The surface that this 93-residue minibinder covered, on a bacterial VOC domain-containing protein, was built around a helix rich in charged side chains, most of them acidic. The site also took in a cysteine from another helix and a patch of strand bearing a glutamate, a proline and a tyrosine.

Target sequence: MQKFVHHICIQTNRYEESLQFYRDVLGFELINESPNFHGRHYNSWLRLGGFCIELQTGKIGETLRGVDRDTEGIVHLCLWVDDLDREVENIKQCGCELILKNNQEIYKVENGRLCKLIAPEGTIIELRDNQGI

Starting binder: MEELDPLEQFRAASWELAYKTRDPELKADQLELLRLARMLRHGMISEEEFDRRFAALPSYDELVEAFRRYLRRRGFGGFRFRRGGFDFRFRRR

Here is the predicted structure of the unmutated complex.
């Protein structure tokens, strides 16, 4: 294989909240943080397994425009989890809310179950218990 | 002797408190404490400025007690704020 998905980059106006969410709710490991990074207050590398997130502030003096659900592009980031019920319990105990569909927090799909929540910066996070497509 | 990363110690101790209480004001103060500690870690504010801003948080007493409780469970003894170096390898009460 000549290439793989190394990371995505997420920008946030709520750096402390976003960093805490990915680390403490989703279990990413903070690998490195750089202050004063190319005109931004902070840039961090987060890792979960073989995948990384680059989490960064906006440029100093700027406010990022919020997420627009009707815009083309990335819709969500999905994590596979081995025990979805445990993850949902942990998410709720951390004070996070799950997106409801038909008044349900967990939805059945063809090959398993999933749930969704919104990160502090507006990224939709999907958790699913099926590895297959 | 282990060196303690003050940002990680504040994060761990304050997150445990915020996780259990779900109090919005405490959560907001916990986030502000982390912001201040990060600035201190990177030399953006002095230890004196950090102490002043930390002590001004409405939930200061709760956060200090959570930090002391966390350190006791880990066997490190009491926590104190020191000039220079972030020496959080602290004395017993």
């Amino acid at each position: 294989m000549q290439k793989f998905v190394h990371h995505i980059c997420i920008q946030t106006n709520r750096y402390e909240e976003s960093l805490q969410f990915y680390r403490d709710v989703l279990g990413f490991e903070l690998i490195n943080e750089s202050p004063n990074f190319h005109g931004r207050h902070y840039n961090s590398w987060l890792r979960l397994g073989g995948f990384c997130i680059e989490l960064q502030t906006g440029k100093i003096g700027e406010t990022l425009r919020g997420v627009d659900r009707d815009t083309e592009g990335i819709v969500h980031l999905c994590l596979w989890v081995d025990d979805l019920d445990r993850e949902v319990e942990n998410i709720k105990q951390c004070g996070c809310e799950l997106i409801l569909k038909n008044n349900q927090e967990i939805y059945k799909v063809e090959n398993g179950r999933l749930c969704k929540l919104i990160a502090p910066e507006g990224t939709i996070i999907e958790l699913r218990d099926n590895q297959g497509i | 002797m282990e060196e303690l990363d003050p940002l990680e110690q504040f994060r761990a101790a304050s997150w445990e408190l915020a996780y259990k209480t779900r109090d919005p004001e405490l959560k907001a103060d916990q986030l502000e404490l982390l912001r201040l500690a990060r600035m201190l870690r990177h030399g953006m504010i002095s230890e004196e400025e950090f102490d002043r801003r930390f002590a001004a948080l409405p939930s200061y007493d709760e956060l200090v007690e959570a930090f002391r409780r966390y350190l006791r469970r880990r066997g490190f003894g009491g926590f104190r704020f020191r000039r220079g170096g972030f020496d959080f390898r602290f004395r017993r009460r």

Every structure and every effect on binding described here was predicted by computation, and none was measured.

The starting binder used two helices. On the first, E8 and R11 formed salt bridges with the target's R23 and D24, respectively. Binder W15 lay against target Q20, D24 and C94, and binder Y19 reached the same cysteine. The second helix ran from the target's E16, E17 and Q20 over to its E33, P35 and Y42. Each mutant carried one swap and was compared with the parent, meaning the best design up to that point.

E8V, in the binder's first helix, lowered the predicted affinity. The glutamate had paired with target R23, and valine, short and uncharged, had no means of keeping that salt bridge. The mutant could not be placed on the target with confidence, so the lost pairing was only the likely cause.

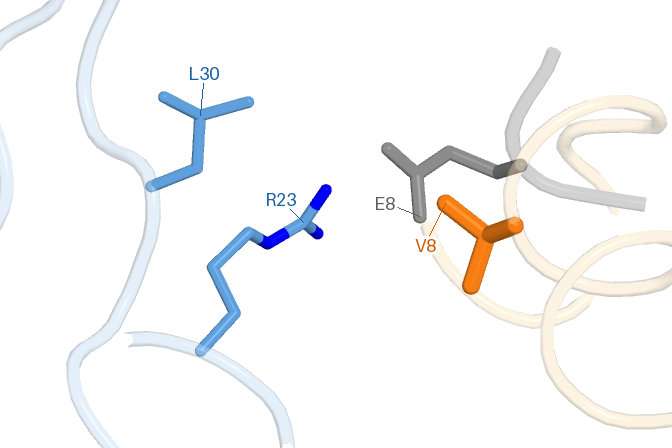
E8V beside target R23 and L30, with the old side chain in gray, the new one in orange and the target's residues in blue. Only one of the repeated predictions is pictured each time, with dashes for its possible hydrogen bonds; a bond that most other predictions lack is treated as absent in the text.

With L34V, in the second helix, the modelled interface deteriorated sharply. The leucine had only grazed target E16 and Q20, yet the valine mutant had no reliable binding geometry. Such light contacts did not explain so large a loss. Valine's shorter reach and lower helix propensity may both have contributed.

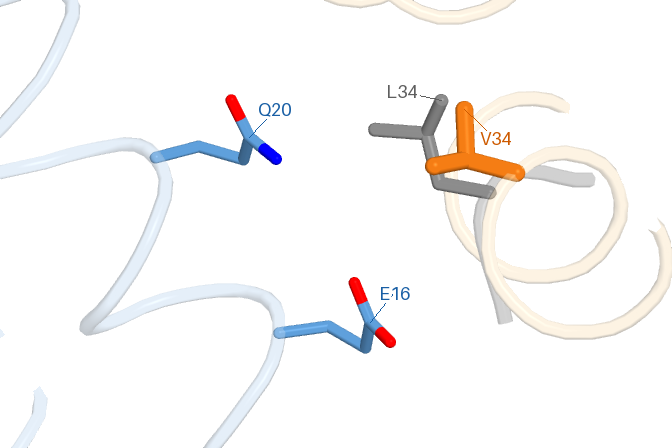
L34V with the target's E16 and Q20.

R11Q, in the first helix, was disfavored by the calculation. The arginine had mixed surroundings, resting against target R23, a like charge, while bridging to target D24. Glutamine removed the repulsion and the attraction together, and no dependable pose emerged. This suggested that the salt bridge and packing were worth more than the nearby positive charge cost.

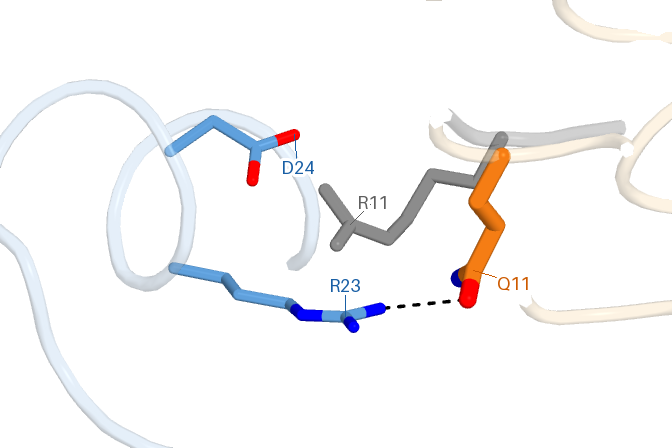
R11Q with the target's R23 and D24.

Y19F, farther along that helix, left the predicted affinity about where it was. Tyrosine had leaned on target C94, and phenylalanine kept that contact while also touching target Q93. The hydroxyl seemed dispensable here, but the added contact brought no evident gain, and the parent kept its tyrosine.

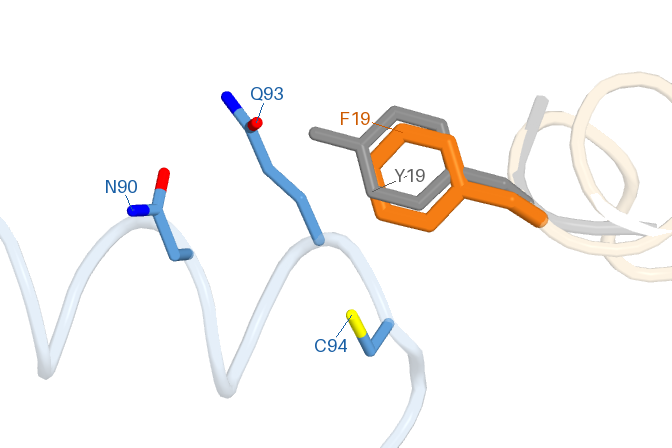
Y19F near target N90, Q93 and C94.

L31I, in the second helix, improved the modelled interface and was carried forward. Leucine and isoleucine both sat against target E16 and E17, so the contacts alone did not account for the gain. With size and hydrophobicity nearly unchanged, the different branching may simply have fitted better against the aliphatic stems of those glutamates.

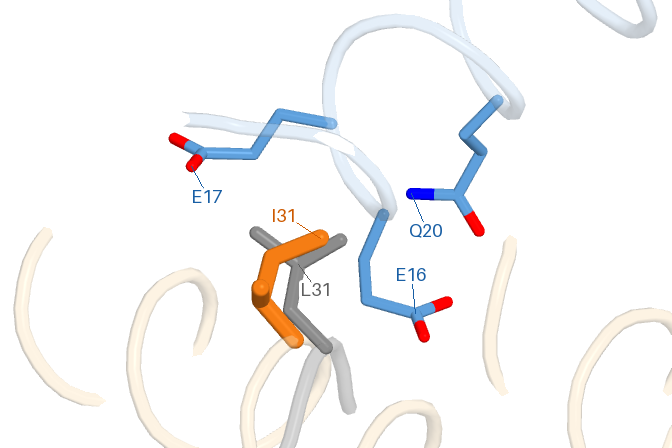
L31I alongside target E16, E17 and Q20.

R11E, made on the new parent, was expected to hurt binding badly. Reversing the charge might have suited target R23, but it also replaced the salt bridge to target D24 with two acids facing each other. The complex could no longer be modelled confidently. As with glutamine, the result pointed to the aspartate as the partner that mattered more.

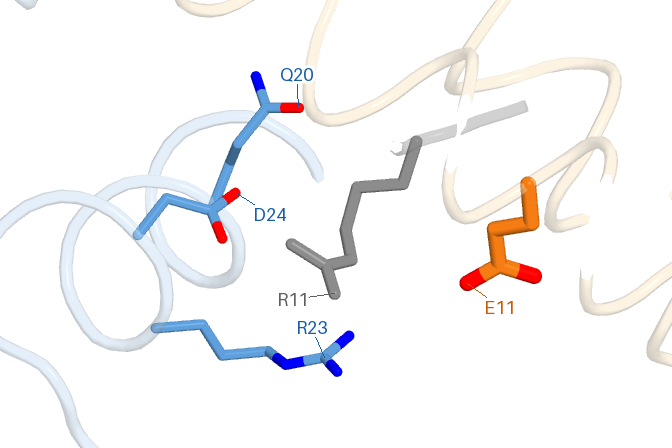
R11E laid onto the parent's pose, with target Q20, R23 and D24.

On swapping in R38A, in the second helix, predicted affinity fell steeply. This arginine had tied the target's helix and strands together, forming salt bridges with its E16 and E33 and lying against its Y15 and Y42. A methyl group could supply neither the charge nor the reach, which probably explained why the mutant found no well-defined position on the target.

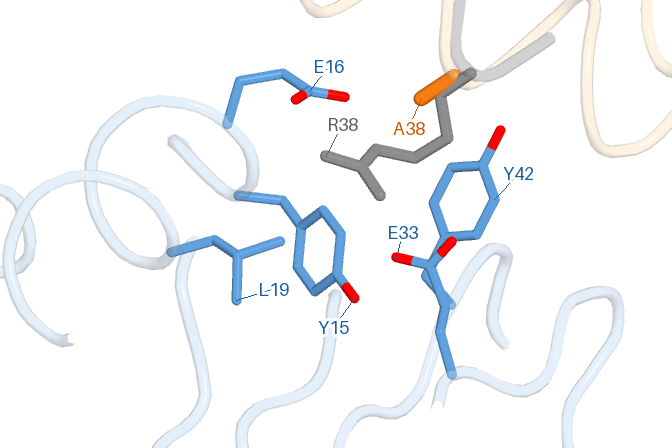
R38A superimposed on the parent's pose, among target Y15, E16, L19, E33 and Y42.

The calculation disfavored E8Y. Where the binder's glutamate had made a salt bridge with target R23, the tyrosine merely brushed it. An aromatic ring can stack on an arginine, but little of that appeared here. With both valine and tyrosine falling short, the negative charge looked like the useful feature at binder position 8.

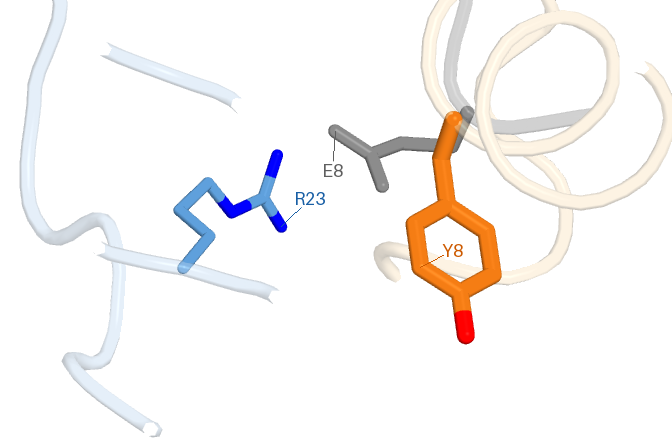
E8Y next to the target's R23.

R11Y caused a large drop in predicted affinity. A ring might in principle have taken over the packing against target R23, but it offered no positive charge to target D24, and its rigid bulk may have been hard to accommodate. The resulting model was too uncertain to show where the tyrosine went.

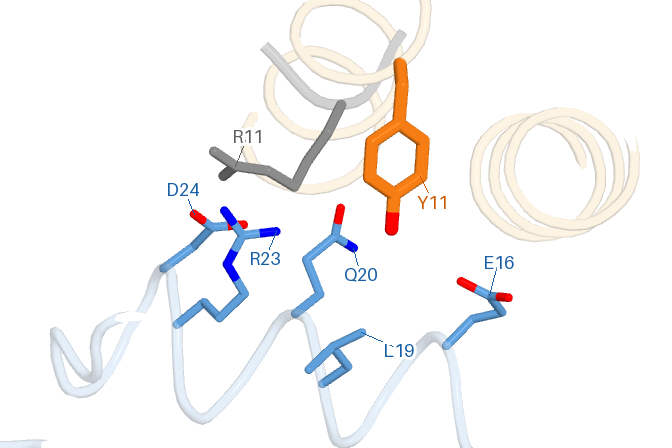
R11Y placed on the parent's pose, with target E16, L19, Q20, R23 and D24.

R38F was strongly disfavored by the calculation. Phenylalanine was large and flat, a plausible neighbor for target Y15 and Y42, but it could not replace the arginine's salt bridges to target E16 and E33. Like the alanine mutant, it gave no trustworthy pose. Bulk alone apparently did not satisfy a site flanked by carboxylates.

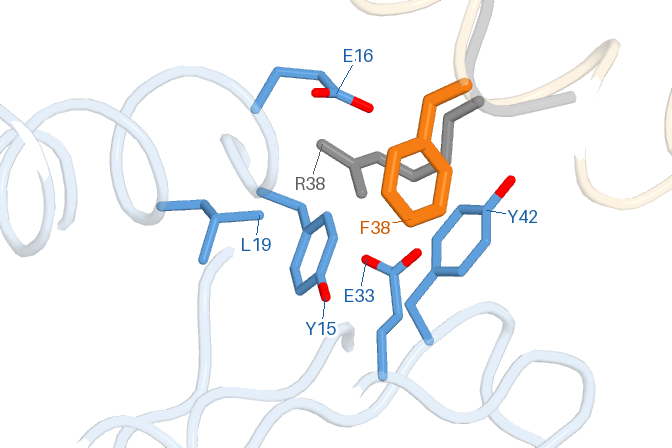
R38F overlaid on the parent's pose, with target Y15, E16, L19, E33 and Y42.

With Y19R, predicted affinity rose substantially, and the swap joined L31I in the parent. In the L31I background, the tyrosine had hydrogen-bonded to target Q20 and rested against both that glutamine and target C94. Arginine kept only the cysteine contact, while binder W15 gained a contact with target V25. No new salt bridge appeared, so the direct contacts explained the gain poorly. A positive charge may have suited this generally acidic surface, and the tryptophan may have seated better beside a flexible neighbor.

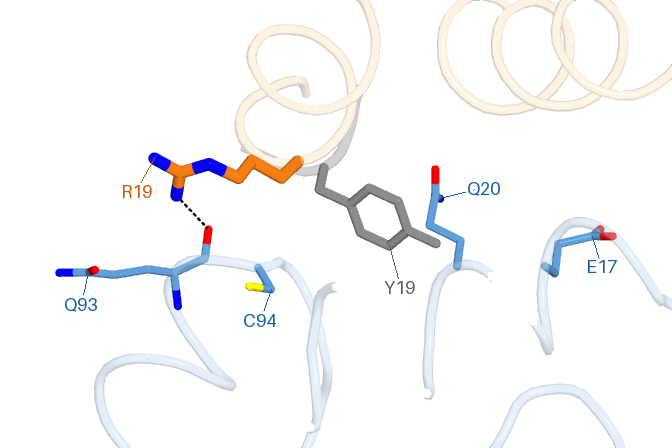
Y19R among the target's E17, Q20, Q93 and C94.

R19E, at the same position, made the modelled interface deteriorate severely. The arginine had lain against target C94, whereas the glutamate mutant could not be positioned reliably. Set beside the two neutral rings, which had behaved alike, this supported a role for charge: an acid here was probably repelled by the target's acidic helix.

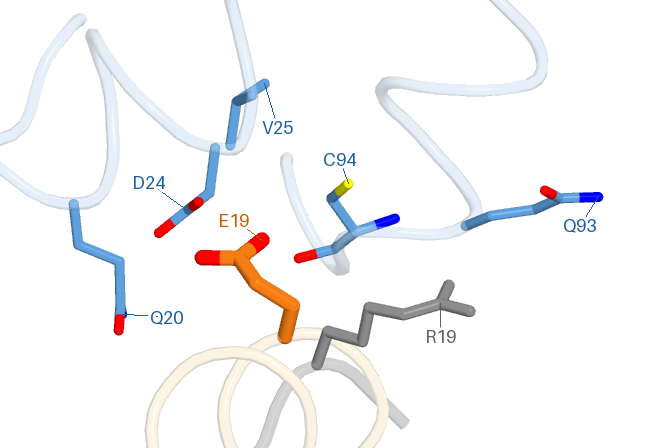
R19E laid onto the parent's pose, near target Q20, D24, V25, Q93 and C94.

F10L, in the first helix, was expected to help and was kept along with L31I and Y19R. Neither phenylalanine nor leucine made a consistent contact with the target, so the interface offered no direct explanation. Leucine is a good helix former, and it may have steadied the segment carrying binder R11 and W15 or eased the binder's own packing.

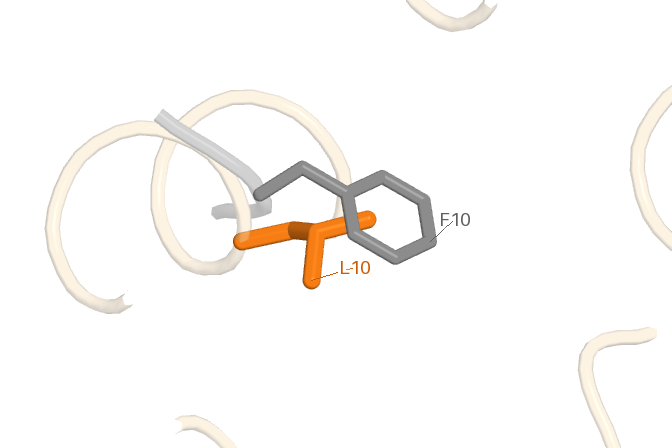
F10L on the binder, with no target residue close enough to be drawn.

Predicted affinity fell with R11S. Serine made no lasting contact with the target, giving up both the salt bridge to its D24 and the packing against its R23. A small polar side chain was presumably too short to span the gap that arginine had crossed.

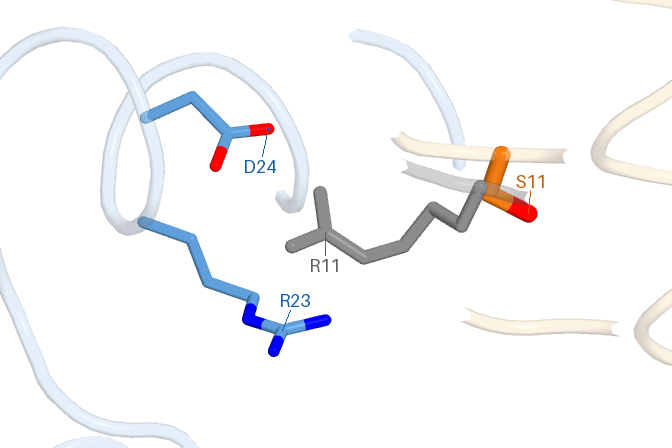
R11S opposite target R23 and D24.

R19K made no appreciable difference to the modelled interface, and the parent retained arginine. Lysine rested on target C94 just as arginine had. Their similarity suggested that the position called for a long, positively charged side chain, with no special need for the guanidinium group.

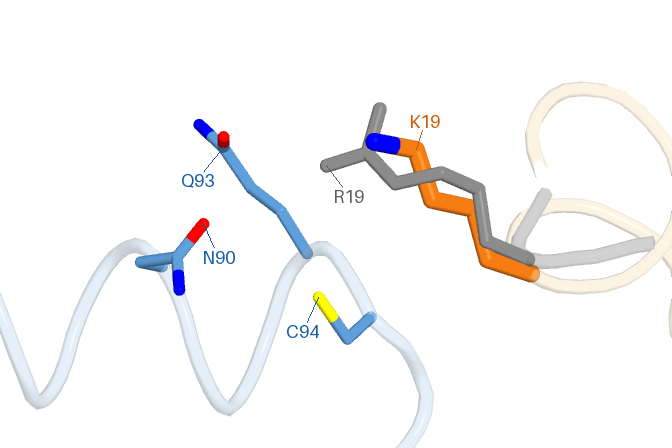
R19K beside target N90, Q93 and C94.

R11M was expected to hurt binding considerably. Methionine had much of arginine's length and flexibility, yet it held no stable contact with the target, where arginine had engaged both target R23 and D24. Length without charge appeared insufficient, although the contacts did not show why methionine cost more than serine.

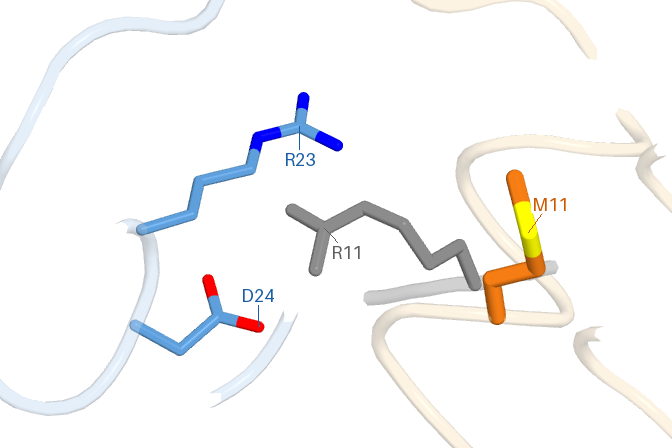
R11M facing the target's R23 and D24.

The best design overall was F10L/Y19R/L31I. Its predicted binding was far better than that of the starting binder, and its interface was modelled with confidence.

Final binder: MEELDPLEQLRAASWELARKTRDPELKADQIELLRLARMLRHGMISEEEFDRRFAALPSYDELVEAFRRYLRRRGFGGFRFRRGGFDFRFRRR

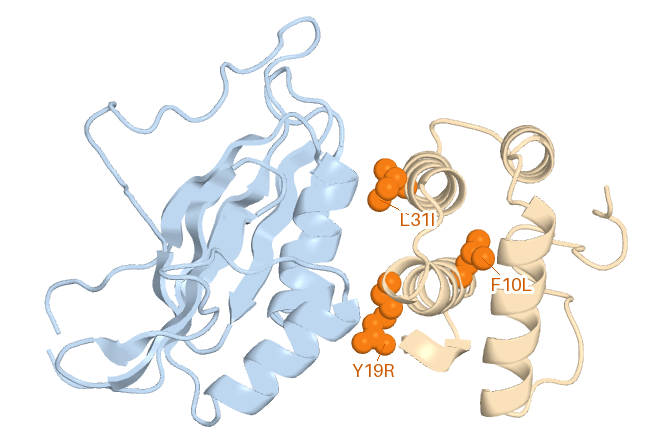
The whole final complex, with the target in pale blue, the binder in pale orange and the side chains of F10L/Y19R/L31I as orange spheres.

Taken together, the predictions favored a binder that matched this target's charges closely. They called for arginine at binder position 38, between target E16 and E33, and arginine at binder position 11, paired with target D24 despite the like charge next door. Glutamate was preferred at binder position 8, facing target R23. At binder position 19, by target C94, arginine and lysine served about equally well.

Around those charges, the final model placed binder W15 on target Q20, D24, V25 and C94, binder I31 on target E17, and binder L34 on target E16 and Q20. The binder's Q30 and H42 hydrogen-bonded to target Q20 and E33, respectively, and its M44 covered target P35 and Y42. Binder W15, Q30, H42 and M44 were never varied, so the case for them rested on their contacts alone.

The calculation argued against neutral replacements for the binder's E8, R11 or R38, and strongly against an acid at its positions 11 or 19. It also warned against treating hydrophobic side chains as interchangeable: in the binder, it preferred isoleucine to leucine at 31, leucine to valine at 34, and leucine to phenylalanine at 10, a position with no steady hold on the target.